# Shaping a nanobody for an Fe2OG dioxygenase domain-containing protein

The target is an Fe2OG dioxygenase domain-containing protein from Pseudomonadota.

Target sequence: MILPVAGVLSPALITTCQQLASDDTLFVDGRSTAGWYAKQHKHNLQARAAEPVQKALEQVMAAITGHELIQAAARPKRIIRMLLSRYDEGMHYGHHVDDALIDGHRTDLSFTLFLNEPGAYDGGELVIDEPSAERPFKLAAGSMLLYPSNTLHRVMPVTRGQRLVLAGWIRSLIREPAQRELLFDLERSIAQLRSVAGQGEALALLLKTRSNLLRMWAED

Starting nanobody, numbered sequentially: EVQLVESGGGLVQPGGSLRLSCAASGFPFRFYTMGWFRQAPGQEREFVALISNFGDRTDYSDSARGRFTISRDNAKNTVYLQMNSLKPEDTGVYFCAAGAFSLTTRPGLYDYWGQGTQVTVSS

This is the structural model for those sequences.
């Protein structure tokens, strides 16, 4: 499941992240965090672990973990790592799949949080490769794209301006992408039925079904 | 059968303390957000506190913040509410509630509810 989520970050937090991204002294070559294969295809900048950057990332993590739609879709156990990344003109990230393990933790979902408006730069689409089509994404500032970490993807070259993003990884309670999608659809169905009926046999059966699927599929 | 059983209520003087417990069974407790709600006579049920499934996020009503502490023990399937500096306006029935990973203060979005335990704060 590939899920765009709007309105994840407040305007104030977006402004804070943009101000940090404009400070060149905070950035280093993004290849310093890439695996061997990705280093050959990665060309961007990433913020170093400076105190203002870490403080902003903590606020972003709180916004992600407090977001009901992200919780329903990802069922996160842990946000493993998050990076503030910048793509200047000519920069890109070639076709790759994210690492299966980061800091000893399984990567189940990847996310990209867009920090500036689509009109602020040319190119720089996040392109997700699916069996039948390529899907480009260039979301509004404060929006997140959530996708399985086993997905082939790339970032198209930036031809004007700067692309500002937060990239991150989630270890989910639910390993399998198809199971996460089923639980997400079930959660939406429960919410709809609750808003119409409030109580009843059908709602009770859906709640029971969700509990049993969590019992069968969730991994600590 | 899902059960949420509250305990620890009682009569206490203003400024006193109580610790509420809620024992849970019949569902996978560690995957659920737990909340405490309260209802005074003639009032709607109001949010008091919530805690995420792993305990890494908590939230409180304005009236509870700084005085009450929610915690959970996933090994014992139990959620707690430590209530300090109690005031007469804290009087009411306190309910434990469970919602599947929803971090919401709205009672209608919680799936399971306990029977409640009475807290009375009076001199």
């Amino acid at each position: 499941m590939i899920l765009p989520v709007a309105g994840v970050l407040s305007p104030a937090l977006i402004t804070t992240c943009q101000q940090l991204a404009s400070d060149d002294t905070l950035f280093v070559d993004g290849r310093s965090t890439a695996g061997w294969y990705a280093k050959q295809h990665k060309h961007n900048l990433q913020a170093r672990a400076a105190e203002p950057v870490q403080k902003a990332l903590e606020q972003v993590m709180a916004a992600i973990t407090g977001h009901e739609l992200i919780q329903a879709a990802a069922r996160p156990k842990r946000i493993i790592r998050m990076l503030l990344s910048r793509y200047d003109e000519g920069m890109h990230y070639g076709h790759h799949v994210d690492d299966a393990l980061i800091d000893g933790h399984r990567t189940d979902l990847s996310f990209t949080l867009f920090l500036n408006e689509p009109g602020a730069y040319d190119g720089g689409e996040l392109v997700i490769d699916e069996p039948s089509a390529e899907r480009p994404f260039k979301l509004a500032a404060g929006s997140m794209l959530l996708y399985p970490s086993n997905t082939l993807h790339r970032v198209m070259p930036v031809t004007r301006g700067q692309r500002l993003v937060l990239a991150g990884w989630i270890r989910s309670l639910i390993r399998e992408p198809a199971q996460r999608e089923l639980l997400f659809d079930l959660e939406r169905s429960i919410a709809q039925l609750r808003s119409v009926a409030g109580q009843g046999e059908a709602l009770a059966l859906l709640l029971k079904t969700r509990s049993n699927l969590l019992r069968m599929w969730a991994e600590d | 059968e899902v059960q949420l059983v509250e305990s620890g209520g009682g009569l206490v003087q203003p400024g006193g303390s109580l610790r509420l417990s809620c024992a849970a069974s019949g569902f996978p407790f560690r995957f659920y957000t737990m909340g405490w709600f309260r209802q005074a006579p003639g009032q709607e049920r109001e949010f008091v506190a919530l805690i995420s499934n792993f305990g890494d996020r908590t939230d409180y009503s304005d009236s509870a913040r700084g005085r009450f502490t929610i915690s959970r023990d996933n090994a014992k399937n139990t959620v707690y509410l430590q209530m300090n500096s109690l005031k007469p306006e804290d009087t009411g029935v306190y309910f434990c509630a469970a919602g599947a990973f929803s971090l919401t203060t709205r009672p209608g979005l919680y799936d399971y509810w306990g029977q409640g335990t009475q807290v009375t704060v009076s001199s």

Every structure and change in binding described here is computed rather than measured.

## The CDR3 loop

Problem: The starting nanobody has no reliable placement on the target, so its contacts are unknown. Should I expect F to E at position 101, in CDR3, to boost binding?

Solution: No, expect a decline. The design also lacks a reliable placement, so contacts cannot explain why.

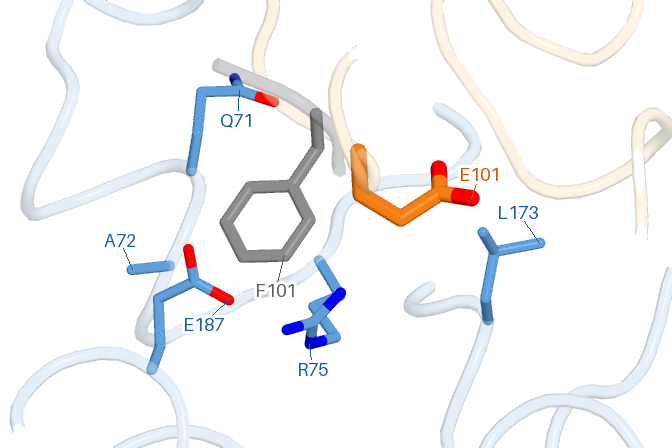
F to E at position 101 with target Q71, A72 and E187; the old side chain is gray, the new one orange and target residues blue. In every panel, a dashed line is a polar contact in that particular model; only those that persist from model to model count as bonds in the text.

Problem: Is T to Y at position 104 likely to make the binder stickier toward the target?

Solution: No, likely less sticky. Where the larger aromatic side chain would sit is uncertain.

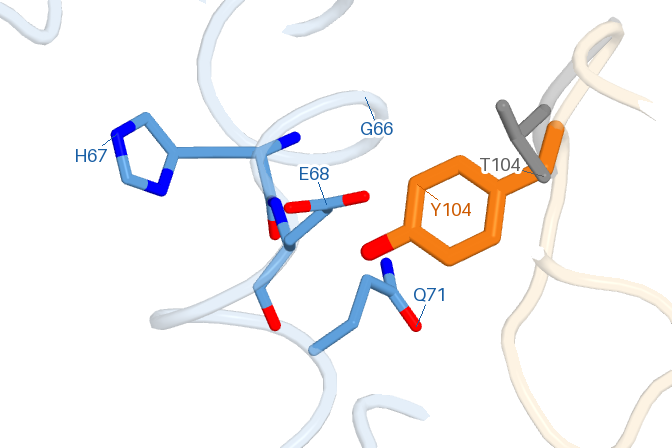
T to Y at position 104 with target G66, H67, E68 and Q71, the parent overlaid on the new pose.

Problem: Categorise D to L at position 111: affinity-enhancing, affinity-reducing, or affinity-neutral.

Solution: Affinity-reducing, by prediction. A negative charge is lost, but no dependable structure shows its role.

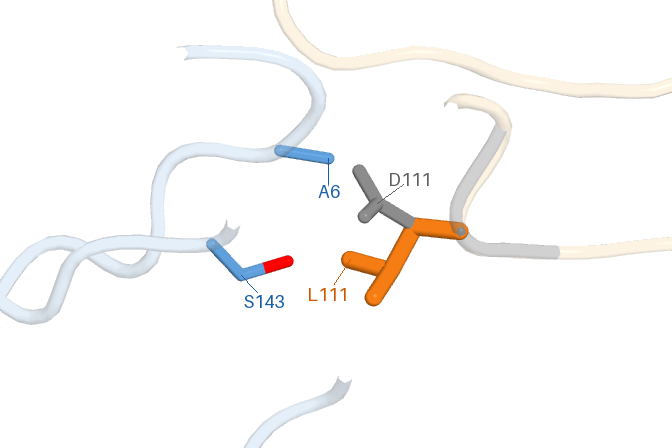
D to L at position 111 with target A6 and S143, the parent overlaid on the new pose.

Problem: How is the thermodynamic favourability of binding affected by L to D at position 109?

Solution: It is predicted to go down, again without trustworthy contacts. The starting nanobody remains the parent sequence.

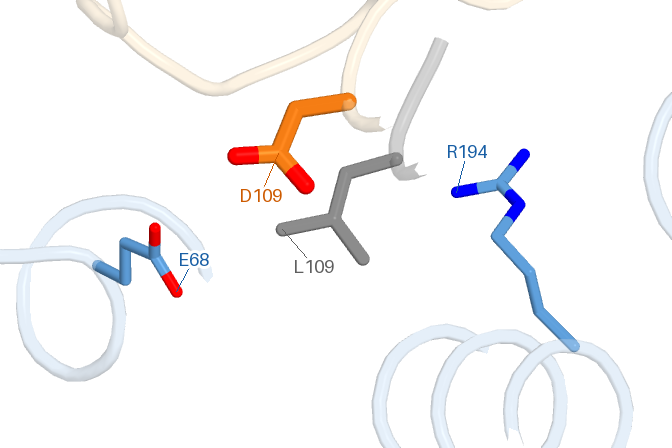
L to D at position 109 with target E68 and R194.

Problem: Should I expect F to L at position 101 to boost binding?

Solution: Yes, a boost is predicted. The nanobody now has a credible placement, with L101 against target Q71, A72 and E187. This helical patch may suit a medium-sized hydrophobic side chain better than a ring or a charge. The design becomes the parent sequence.

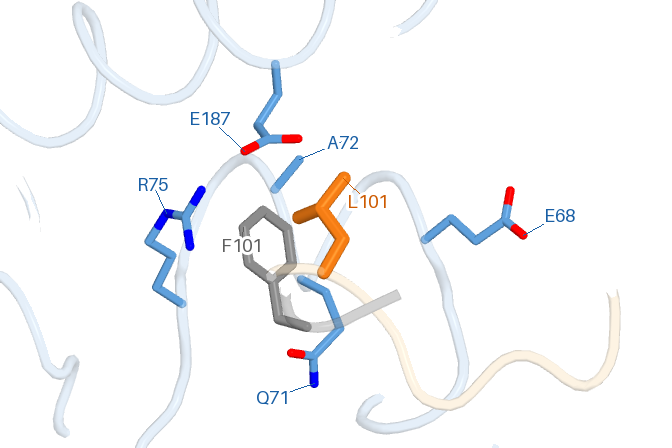
F to L at position 101 with target Q71, A72 and E187.

## Contacts across the three loops

Problem: In CDR1, G26 grazes target R215 and P28 rests against target S211 and R215. In CDR3, R106 forms a salt bridge with target E68. Is combining G to D at position 26, P to A at position 28 and R to Y at position 106 likely to make the binder stickier?

Solution: No, it is predicted to be far less sticky. The placement becomes uncertain, and no single mutation can be blamed.

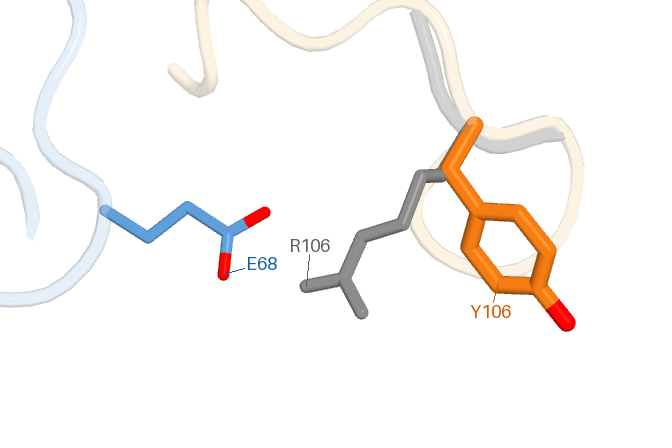
R to Y at position 106 with target E68, overlaid on the parent's pose.

Problem: F54, in CDR2, touches target K77, L173 and D220. Categorise F to E at position 54: affinity-enhancing, affinity-reducing, or affinity-neutral.

Solution: Roughly affinity-neutral, as modelled. E54 lies against target K77 and forms a salt bridge with it, but leaves L173 and sits near the like-charged D220. Binder A100 also loses its backbone hydrogen bond to target R75. Gains and losses plausibly cancel, and the mutation is not kept.

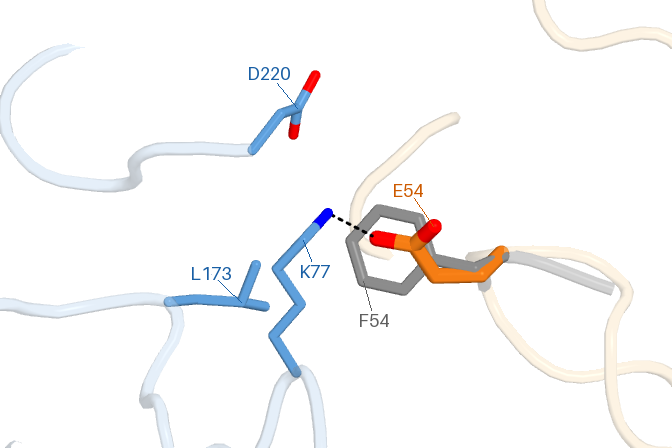
F to E at position 54 with target K77, L173 and D220.

Problem: Binder P28 contacts target S211 and R215. How is the favourability of binding affected by P to A at position 28 alone?

Solution: It is predicted to be essentially unaffected. A28 still touches target R215 and gains a backbone hydrogen bond to S211, perhaps offsetting the bond binder Y32 loses to that serine. The earlier triple mutation's decline therefore probably involves its other changes. The parent sequence keeps P28.

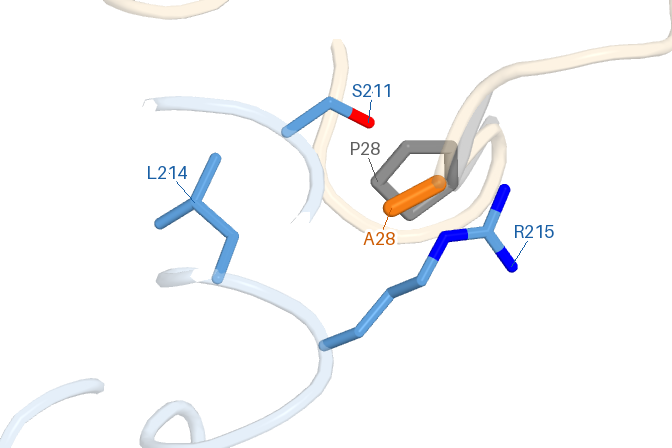
P to A at position 28 with target S211, L214 and R215.

Problem: Binder D111 forms salt bridges with target R194 and R210 and rests against L207. Should I expect D to E at position 111 to boost binding?

Solution: No, expect a steep decline, with no reliable placement. The charge is unchanged, so the extra methylene may misalign the carboxylate between the arginines.

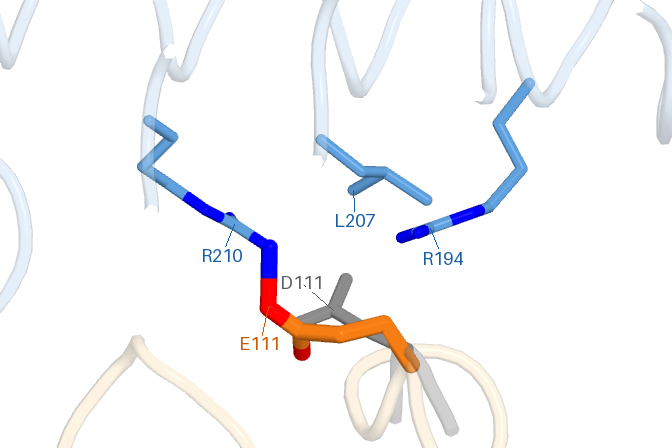
D to E at position 111 with target R194, L207 and R210.

Problem: Binder P28 touches target S211 and R215, L101 meets target Q71, A72 and E187, and S102 brushes target Q71. Is combining P to Q at position 28, L to K at position 101 and S to Y at position 102 likely to make the binder stickier?

Solution: No, expect it to be much less sticky, with an uncertain placement. Putting a charge in leucine's spot is a plausible cause, but the effects cannot be separated.

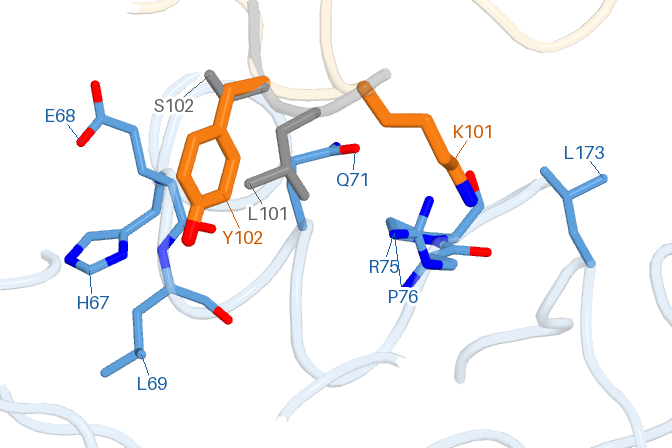
L to K at position 101 and S to Y at position 102 with target E68, Q71 and R75, overlaid on the parent's pose.

## CDR2 and the middle of CDR3

Problem: Binder G55 has no consistent contact, T104 skims target E68, and R106 pairs with that same glutamate. Categorise G to E at position 55, T to I at position 104 and R to E at position 106 together: affinity-enhancing, affinity-reducing, or affinity-neutral.

Solution: Strongly affinity-enhancing, by prediction, and all three enter the parent sequence. E55 lies against target R78, while I104 and E106 make no lasting contact. Binder F54 trades target L173 for T65, P76 and R78. A better-seated CDR2 may explain the gain, though no mutation is isolated. The salt bridge to target E68 appears dispensable here.

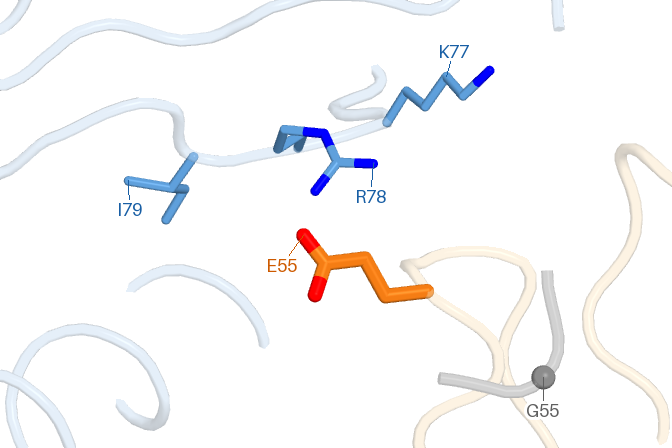
G to E at position 55 with target K77, R78 and I79, the parent overlaid on the new pose.

Problem: Binder E55 leans on target R78. How is the favourability of binding affected by E to D at position 55?

Solution: It is predicted to go up. D55 forms a salt bridge with target R78 and a backbone-to-backbone hydrogen bond with K77, while binder F54 also reaches target M61. The shorter acid probably lets CDR2 settle closer to the target strand. This design becomes the parent sequence.

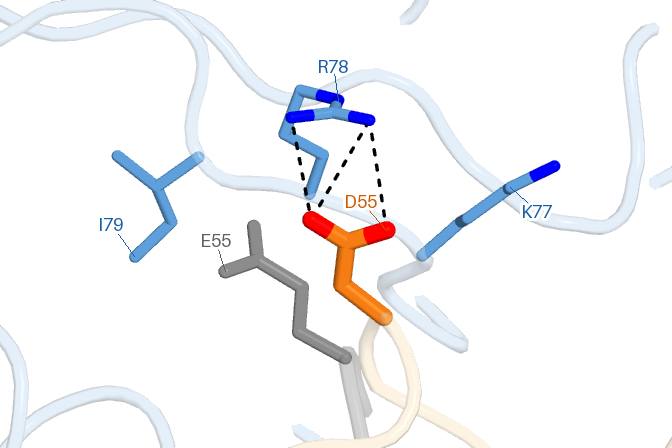
E to D at position 55 with target K77, R78 and I79.

## Charged and aromatic contacts

Problem: Binder D111 still bridges target R194 and R210 and touches L207. Should I expect D to Q at position 111 to boost binding?

Solution: No, expect a large decline and no dependable placement. Glutamine is longer and uncharged, so it presumably cannot hold the arginine pair as aspartate does.

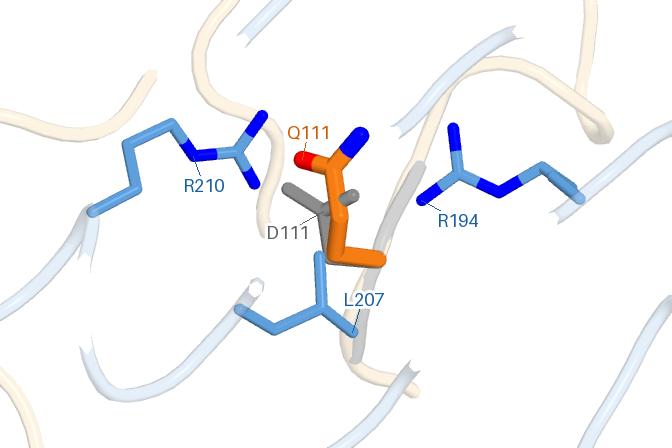
D to Q at position 111 with target R194, L207 and R210, overlaid on the parent's pose.

Problem: Binder F31 touches target A218, E219 and D220, and F54 covers target M61, T65 and P76 through I79. Binder A100 touches target R210 and makes a backbone hydrogen bond to R75. Is combining F to W at position 31, F to T at position 54 and A to T at position 100 likely to make the binder stickier?

Solution: No, it is predicted to be far less sticky. W31 and T100 keep the old contacts and add target L214, but T54 reaches only target K77 and L173. Binder D55 loses its backbone bond to target K77, and L101 leaves target E187. Binder Y32 swaps target L214 for a hydrogen bond to S211, and binder I104 gains target G66.

Loosened CDR2 packing may be responsible, although the mutations are not separated. Glutamate was tolerated at position 54, but before F54 acquired its broader contacts.

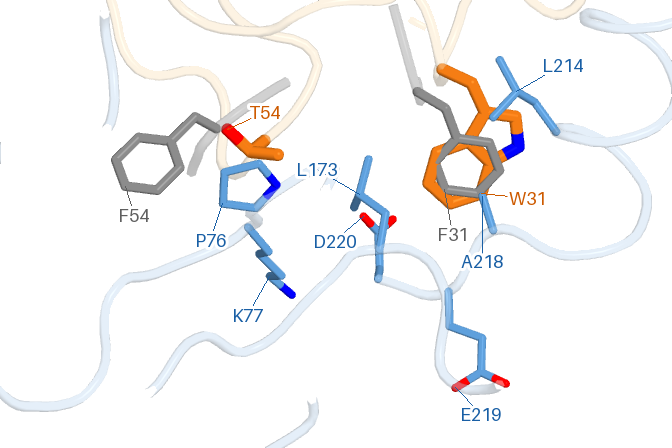
F to W at position 31 and F to T at position 54 with target K77, L173, L214 and D220.

## The whole interface

The best design carries F to L at position 101, T to I at position 104, R to E at position 106 and G to D at position 55, reached through E. It is predicted to bind far better than the start, with a confidently modelled interface.

Final sequence: EVQLVESGGGLVQPGGSLRLSCAASGFPFRFYTMGWFRQAPGQEREFVALISNFDDRTDYSDSARGRFTISRDNAKNTVYLQMNSLKPEDTGVYFCAAGALSLITEPGLYDYWGQGTQVTVSS

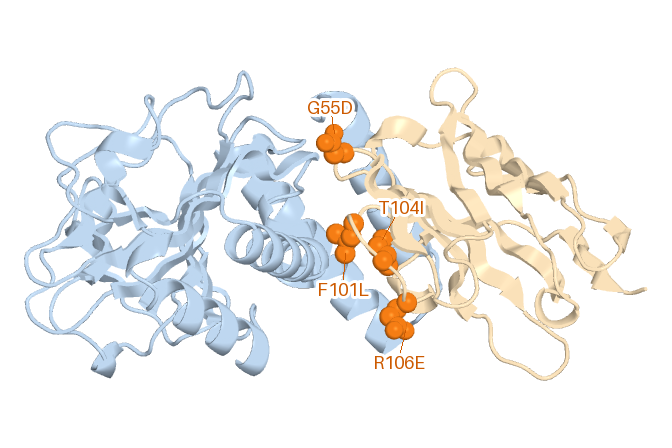
The final complex, with the target pale blue, the binder pale orange and side chains that differ from the start as orange spheres.

The predictions favour two short acids on the binder: D111 between target R194 and R210, and D55 beside target R78. They also favour leucine at position 101 against target Q71 and A72, and probably an aromatic ring at position 54 spanning the target's helix and strand. Backbone hydrogen bonds to target Q71, R75 and K77 support these contacts, while binder R30 and F31 meet the target's C-terminal end.

They disfavour lengthening or neutralising D111 and, in the starting sequence, acids at positions 101 or 109 and tyrosine at 104. Shrinking a well-seated F54 also looks risky, though that evidence comes from combined mutations.